Edits to a nanobody against a Bacillales HTH domain protein

The target was an HTH cro/C1-type domain-containing protein from Bacillales.

Target sequence: MDKEIIKFIRKNYNLSQREFAKMINCSFSLVALIEIGKRNVSDNIEKKIKNAFGLEAQDIESITSIIKEIGRGMPPFS

Starting nanobody, numbered sequentially along the chain: QVQLQESGGGLVQPGGSLRLSCAASGFTSIFYIDNWVRQAPGEGREWVSSIFGNGDITYYADSVKGRFTIARDNVKNTLYLLMDSLKSDDTAVYYCARLEIAPGESEPIMVSWGQGTQVTVSS

The two are predicted to dock like this:
Amino acid sequence: MDKEIIKFIRKNYNLSQREFAKMINCSFSLVALIEIGKRNVSDNIEKKIKNAFGLEAQDIESITSIIKEIGRGMPPFS
Amino acid sequence: QVQLQESGGGLVQPGGSLRLSCAASGFTSIFYIDNWVRQAPGEGREWVSSIFGNGDITYYADSVKGRFTIARDNVKNTLYLLMDSLKSDDTAVYYCARLEIAPGESEPIMVSWGQGTQVTVSS
């Protein structure tokens, strides 16, 4: 899981970085550093995100794949 | 199920501008990506632009970068495509499409399409 996936999840729930940090039970500073690329997403933080939002590994894989395909100019429309 | 309705197409001269709208009714998933896709006569569909659910993350096809702007109005639940510096190559039917990601489903990805709006760039 990387910073674009975290930002996608946070934005789709319409949460500030502070609200997101509170929901997943981590510091605001950690969320901010992850989103600017200064910190990696640990396995523990990934688990906290999945638990807080009811996401499974397959859901994260689907979100990741779609964001990558759009970033390559190859979204799954054709 | 979301329903999408495009508007704002028309005839415009080269170098002109146009704004397309796509009104969405209903919201079916927390995770979605809104898109513009166009199809010229006798051609396949060409992806134009994407915007993530609440409007902060955007992507553009190389052919439209610097000329087109995708935007959302989340209060009106409306997607926009602002098209500047139009060329004849931009002539197409423009579709909005919502790609939804449904967590926990075995088939988690669903695409809803509008009916399209015609854009014609001609001198």

All structures and binding outcomes were computed predictions, and none was tested by experiment.

The first mutant changed the binder's Ser50 to Tyr and Gly53 to Asn, both in CDR2. Ser50 had rested against the target's Ile70, while Gly53 had grazed its Asn12. From what the model said, the pair likely diminished binding relative to the start. The mutant could not be placed reliably on the target. Either larger side chain may have crowded the interface.

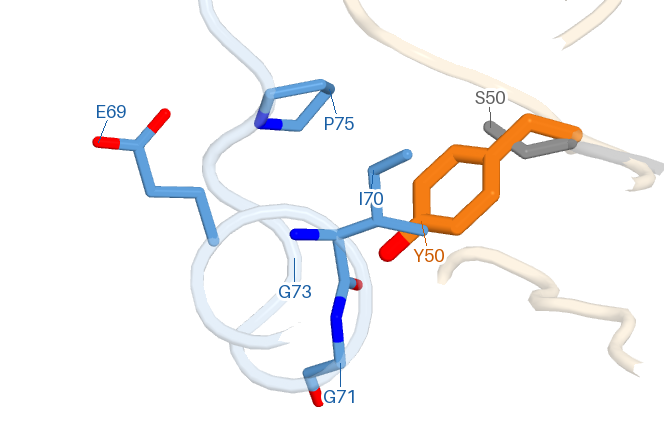
Ser50 to Tyr, overlaid on the earlier pose, with the old side chain gray, the new one orange and target Glu69, Ile70, Gly71, Gly73 and Pro75 blue. Dashes in these pictures mark polar contacts in a single prediction; the text follows the consensus of the predictions, so the two can differ.

Ile33 to Val shortened a CDR1 side chain that touched the target's Phe8 and Ile70. Relative to the running best, still the starting design, predicted binding was about the same. Valine kept only Phe8, suggesting that the Ile70 contact was dispensable here.

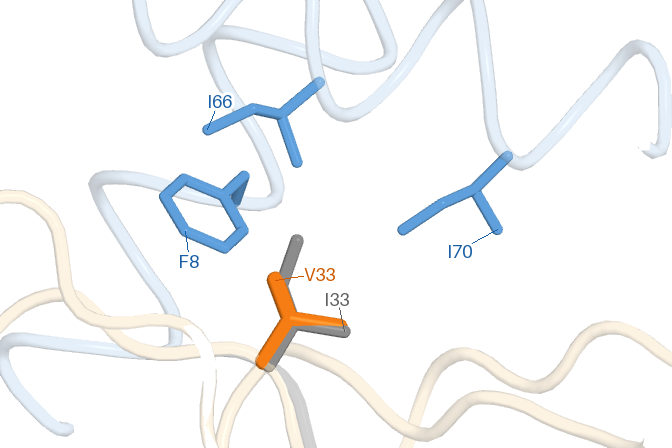
Ile33 to Val, beside target Phe8, Ile66 and Ile70.

Phe31 to Met replaced a CDR1 ring lying among the target's Phe8, Ile9, Asn12, Tyr13, Leu55 and Ile63. Predicted binding held roughly steady, and the edit was not kept. Methionine reached only Asn12, Tyr13 and Ile63, but its flexible, nonpolar chain apparently made an adequate substitute.

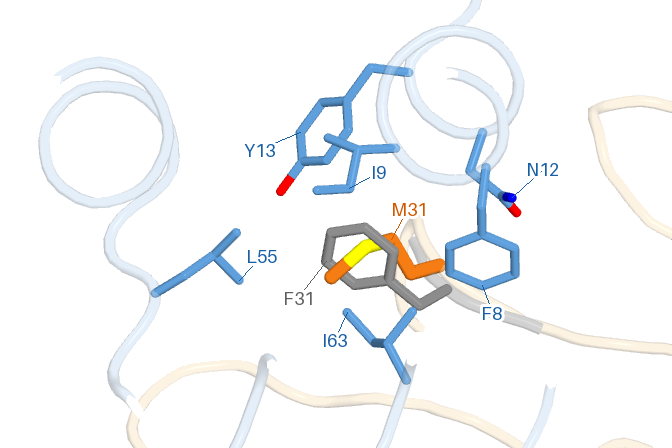
Phe31 to Met, among target Phe8, Ile9, Asn12, Tyr13, Leu55 and Ile63.

Asn54 to Tyr in CDR2 was paired with Ala102 to Leu in CDR3. Asn54 had contacted the target's Lys11, and Ala102 had just brushed its Asp59. According to the prediction, this mutant bound better than the running best, and both edits were carried forward. Tyr54 lay against target Asn14, while Leu102 found no lasting partner. That pointed to the broader surface of tyrosine, although neither edit was tested alone.

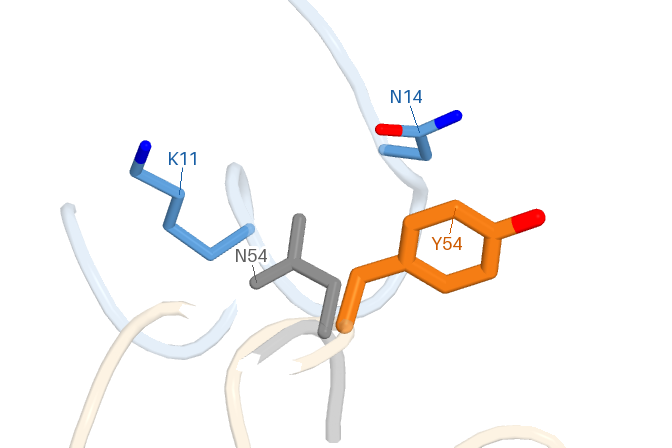
Asn54 to Tyr, near target Lys11 and Asn14.

Ile109 to Thr put a smaller, polar residue where CDR3 met the target's Ile66. When it was modeled, the complex was essentially unaffected, and isoleucine stayed. Threonine scarcely reached Ile66, so this hydrophobic contact probably contributed little.

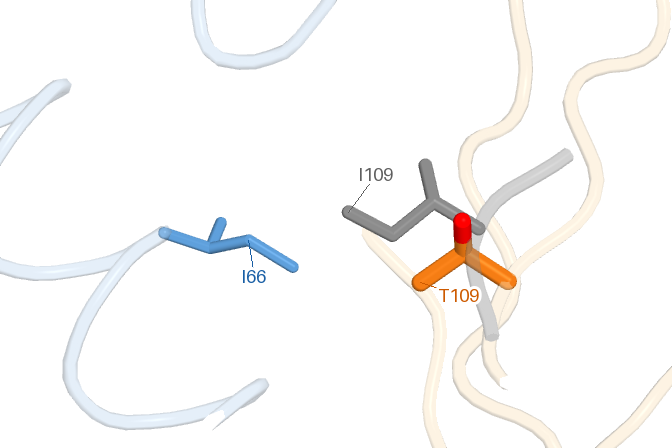
Ile109 to Thr, next to target Ile66.

Val111 to Ile added one carbon to a CDR3 residue touching the target's Phe77. The model indicated that this likely enhanced binding, and the mutant became the running best. Ile111 still met Phe77, perhaps filling the space beside the ring more fully. Elsewhere, binder Ile30 and Ile57 picked up contacts with target Asn12 and Lys7, respectively.

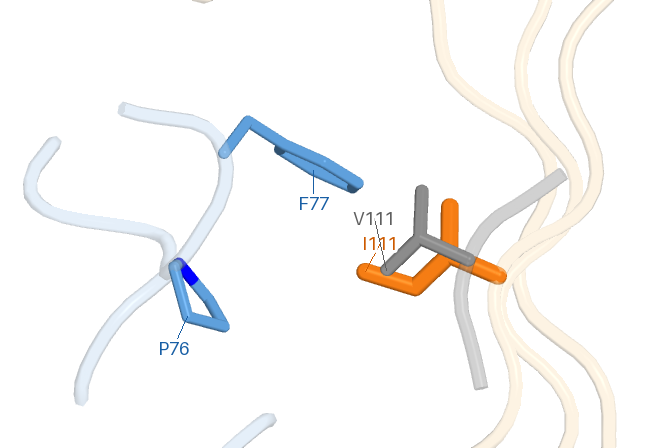
Val111 to Ile, beside target Pro76 and Phe77.

Ile30 to Leu in CDR1 was combined with Ser50 to Lys in CDR2. Ile30 had touched the target's Asn12 and Tyr13, and Ser50 its Ile70. Relative to the running best, the mutant was predicted to bind far worse. No dependable pose emerged. A long, charged lysine would plausibly fit poorly beside Ile70, and both mutants that enlarged Ser50 had lost ground, but each carried a second edit.

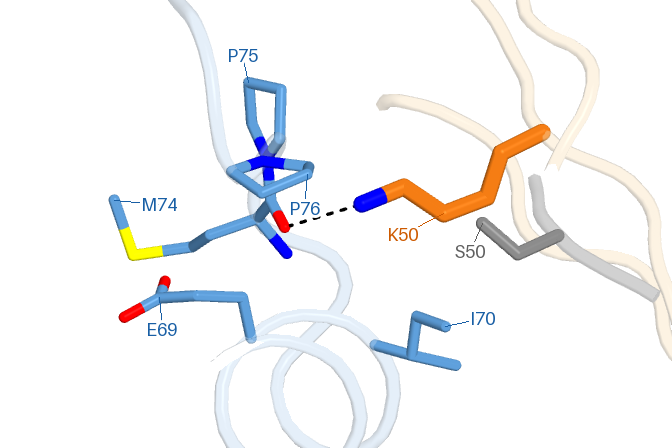
Ser50 to Lys, with target Glu69, Ile70, Met74, Pro75 and Pro76.

Phe31 to Thr removed the CDR1 ring that now contacted the target's Phe8, Ile9, Tyr13 and Leu55. For this edit, computed binding was much lower. Threonine retained only Phe8, and the neighboring binder Ile30 lost target Asn12. A short, partly polar side chain probably left too much of this hydrophobic patch uncovered.

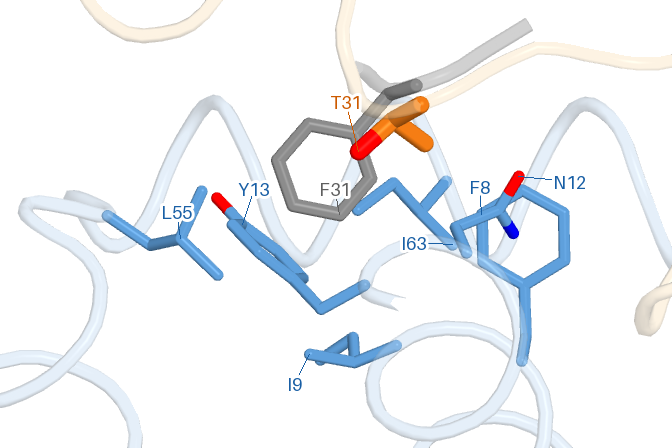
Phe31 to Thr, among target Phe8, Ile9, Tyr13 and Leu55.

Tyr59 to Gln altered a CDR2 residue lying over the target's Ile70 and Gly71. According to the prediction, the mutant bound worse than the running best. Glutamine held Ile70 but not Gly71, and binder Ser50 also parted from Ile70. A flat ring likely covered this helix end better than a flexible amide.

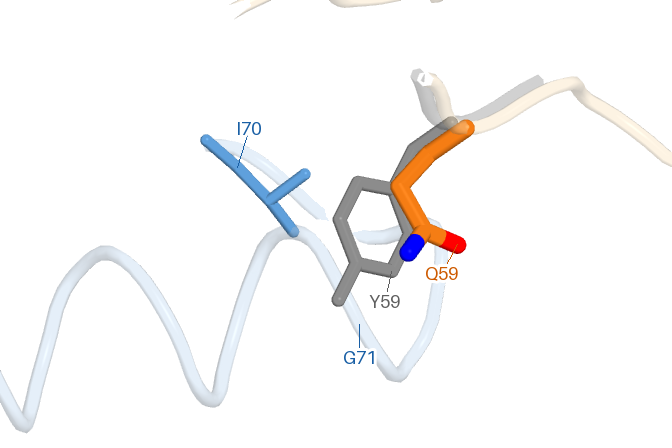
Tyr59 to Gln, near target Ile70 and Gly71.

Ile111 to Met changed the branched CDR3 side chain beside the target's Phe77. When this edit was modeled, the complex was destabilized. Methionine also touched Phe77, so the contacts did not explain the decline. Its greater flexibility may have been a cost.

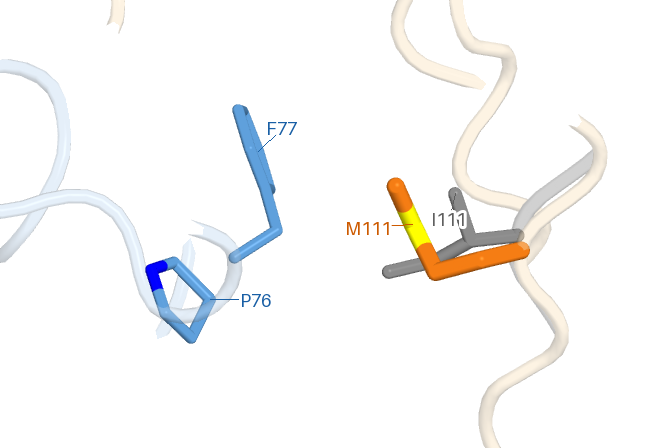
Ile111 to Met, beside target Pro76 and Phe77.

Ile33 to Leu moved the branch point of the CDR1 side chain that bridged the target's Phe8 and Ile70. Judging from the model, it likely diminished binding. Leucine kept Ile70 and lost Phe8, while binder Tyr59 lost target Gly71. Since the tolerated valine had preserved Phe8, that ring appeared to be the more important partner.

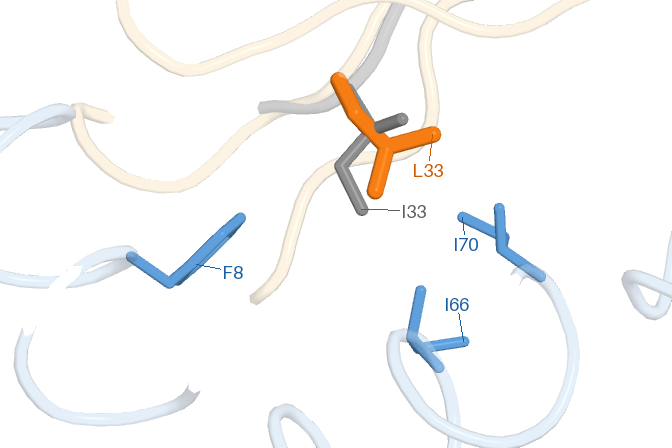
Ile33 to Leu, with target Phe8, Ile66 and Ile70.

Ile101 to Trp enlarged a CDR3 residue nestled against the target's Phe8, Ile63 and Ile66. Compared with the running best, the mutant was expected to bind far worse. Tryptophan hydrogen-bonded to target Ser62 and kept both isoleucines, but lost Phe8. The backbone hydrogen bond from binder Gly104 to target Asp59 also disappeared, as did the contact of binder Trp47 with target Phe77. The bulky indole may have shifted the wider interface.

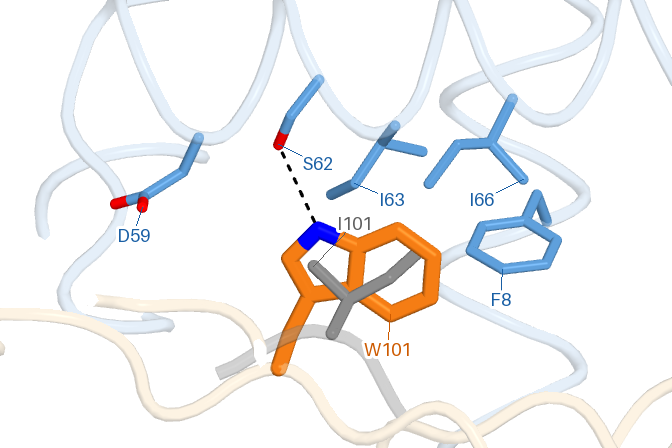
Ile101 to Trp, among target Phe8, Asp59, Ser62, Ile63 and Ile66.

Asn35 to Phe replaced a small, polar CDR1 residue that touched the target's Phe77. For this mutant, predicted binding was lower. The new ring met target Ile70, Pro75 and Pro76 instead, while binder Trp47 lost Phe77 and binder Ser50 lost Ile70. The added hydrophobic surface apparently did not compensate for disturbed packing around Phe77.

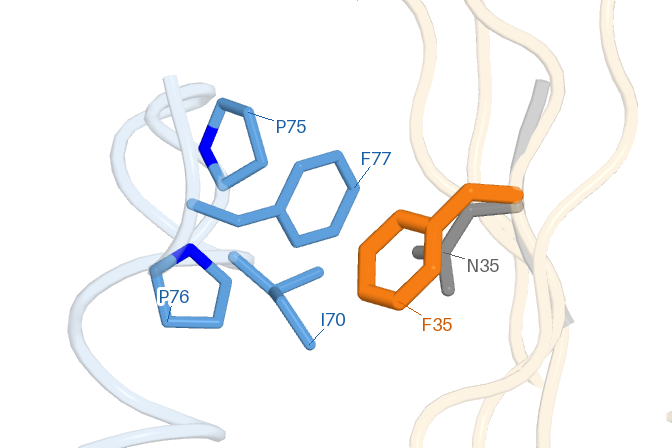
Asn35 to Phe, near target Ile70, Pro75, Pro76 and Phe77.

Asn35 to Tyr put a hydroxyl-bearing ring in place of the same neighbor of target Phe77. By the prediction, this mutant bound worse than the running best. Tyrosine hydrogen-bonded to the backbone of target Ile70 and touched Gly71 and Pro75, but neither it nor binder Val37 reached Phe77. Both aromatic replacements thus seemed too large to leave that ring well seated.

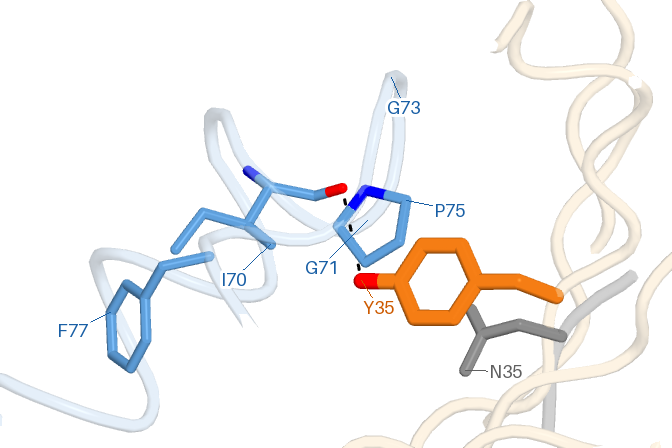
Asn35 to Tyr, near target Ile70, Gly71, Gly73, Pro75 and Phe77.

Phe31 to Leu substituted an aliphatic side chain for the CDR1 ring facing the target's Phe8, Ile9, Tyr13 and Leu55. From what the model said, it likely enhanced binding greatly, and it was carried forward. Leucine kept all of these but Leu55. In CDR3, Ala97 gained target Phe77, Pro108 met target Gln58, and Glu105 formed a backbone hydrogen bond with that glutamine. More compact than phenylalanine, less flexible than methionine and more hydrophobic than threonine, leucine may have covered the patch while letting CDR3 settle closer.

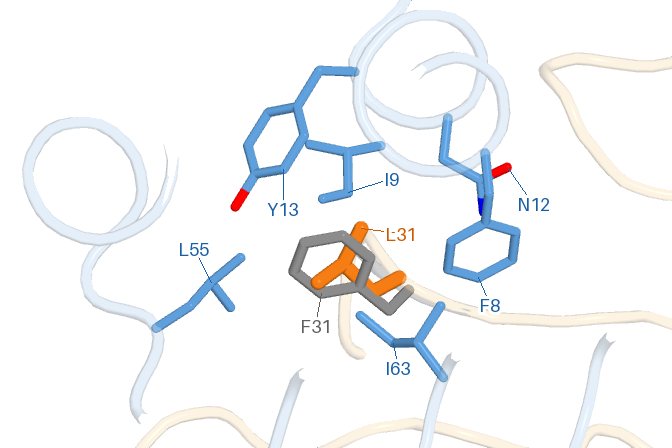
Phe31 to Leu, among target Phe8, Ile9, Tyr13 and Leu55.

Gly53 to Pro changed a CDR2 residue that now made a backbone hydrogen bond to the target's Asn12. Relative to the running best, modeled binding was far worse. Proline touched Asn12 without that bond, and the bonds from binder Ile30 to target Asn12 and from binder Glu105 to target Gln58 were also lost. With no amide hydrogen and a constrained backbone, proline probably could not reproduce the turn made by glycine.

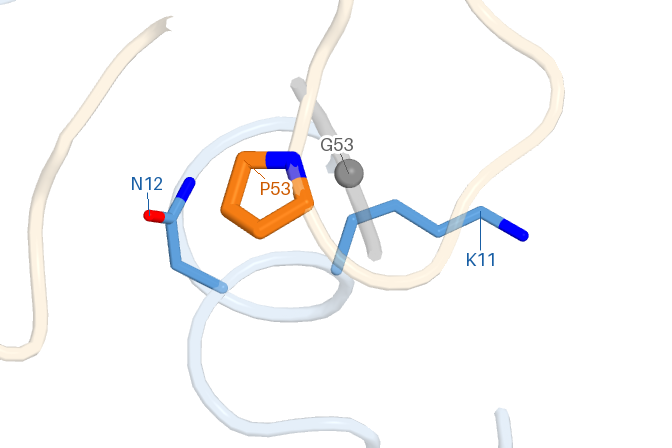
Gly53 to Pro, beside target Lys11 and Asn12.

Phe52 to Ile replaced a CDR2 ring spanning the target's Phe8, Ile67 and Ile70. For this edit, computed binding was lower. Isoleucine reached only Phe8, and binder Ala97 and Glu105 lost their target contacts. The length of the ring was likely needed to bridge the two target helices.

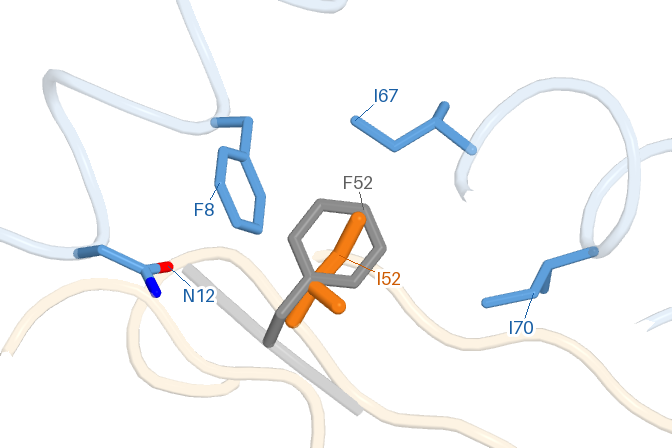
Phe52 to Ile, with target Phe8, Asn12, Ile67 and Ile70.

Ile30 to Pro was combined with Leu31 to Phe in CDR1. Ile30 had touched the target's Tyr13 and made a backbone hydrogen bond to its Asn12, while Leu31 had contacted its Phe8, Ile9 and Tyr13. According to the prediction, the mutant bound far worse than the running best. Proline preserved both interactions, but Phe31 exchanged target Phe8 for Leu55, and the CDR3 contacts gained with leucine vanished. Restoring phenylalanine could account for the decline, leaving the effect of proline unresolved.

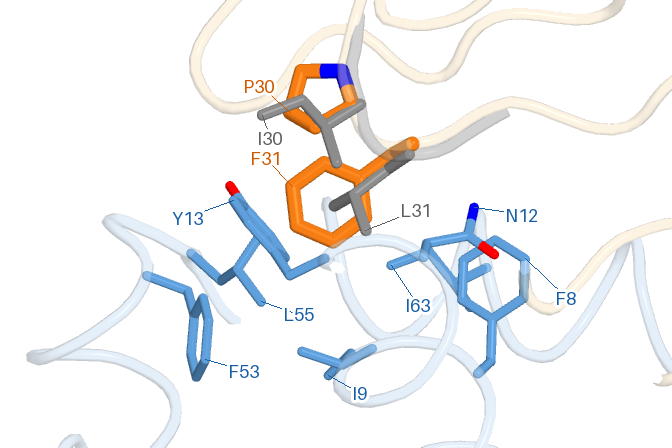
Leu31 to Phe and Ile30 to Pro, among target Phe8, Ile9, Asn12, Tyr13 and Leu55.

The best design overall carried Phe31 to Leu, Asn54 to Tyr, Ala102 to Leu and Val111 to Ile. It was predicted to bind far better than the start, and its interface was modeled with moderate confidence.

Final sequence: QVQLQESGGGLVQPGGSLRLSCAASGFTSILYIDNWVRQAPGEGREWVSSIFGYGDITYYADSVKGRFTIARDNVKNTLYLLMDSLKSDDTAVYYCARLEILPGESEPIMISWGQGTQVTVSS

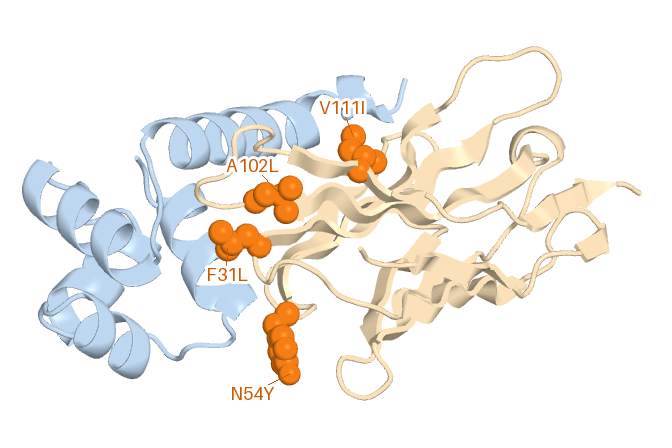
The whole final complex, with the target pale blue, the binder pale orange and side chains that differ from the start as orange spheres.

The predictions favored a binder that covered the target's hydrophobic helical surface with closely fitting side chains. Against target Phe8, Ile9 and Tyr13, leucine served best at binder position 31. The adjoining surface from target Phe8 across to Ile63, Ile67 and Ile70 suited isoleucine or valine at binder position 33, aromatic rings at 52 and 59, and isoleucine at 101. Target Phe77 was best accommodated by binder Ile111 and a small Asn35, alongside framework Val37 and Trp113. Among polar contacts, the best model kept backbone hydrogen bonds to target Asn12, Gln58 and Asp59, including one from binder Gly53, and a salt bridge from binder Asp56 to target Lys11. Binder Tyr54 and Leu102 were supported only as a pair. The predictions argued against large rings at binder positions 35 and 101, threonine at 31, leucine at 33, proline at 53, methionine at 111 and, less certainly, bulky replacements for Ser50.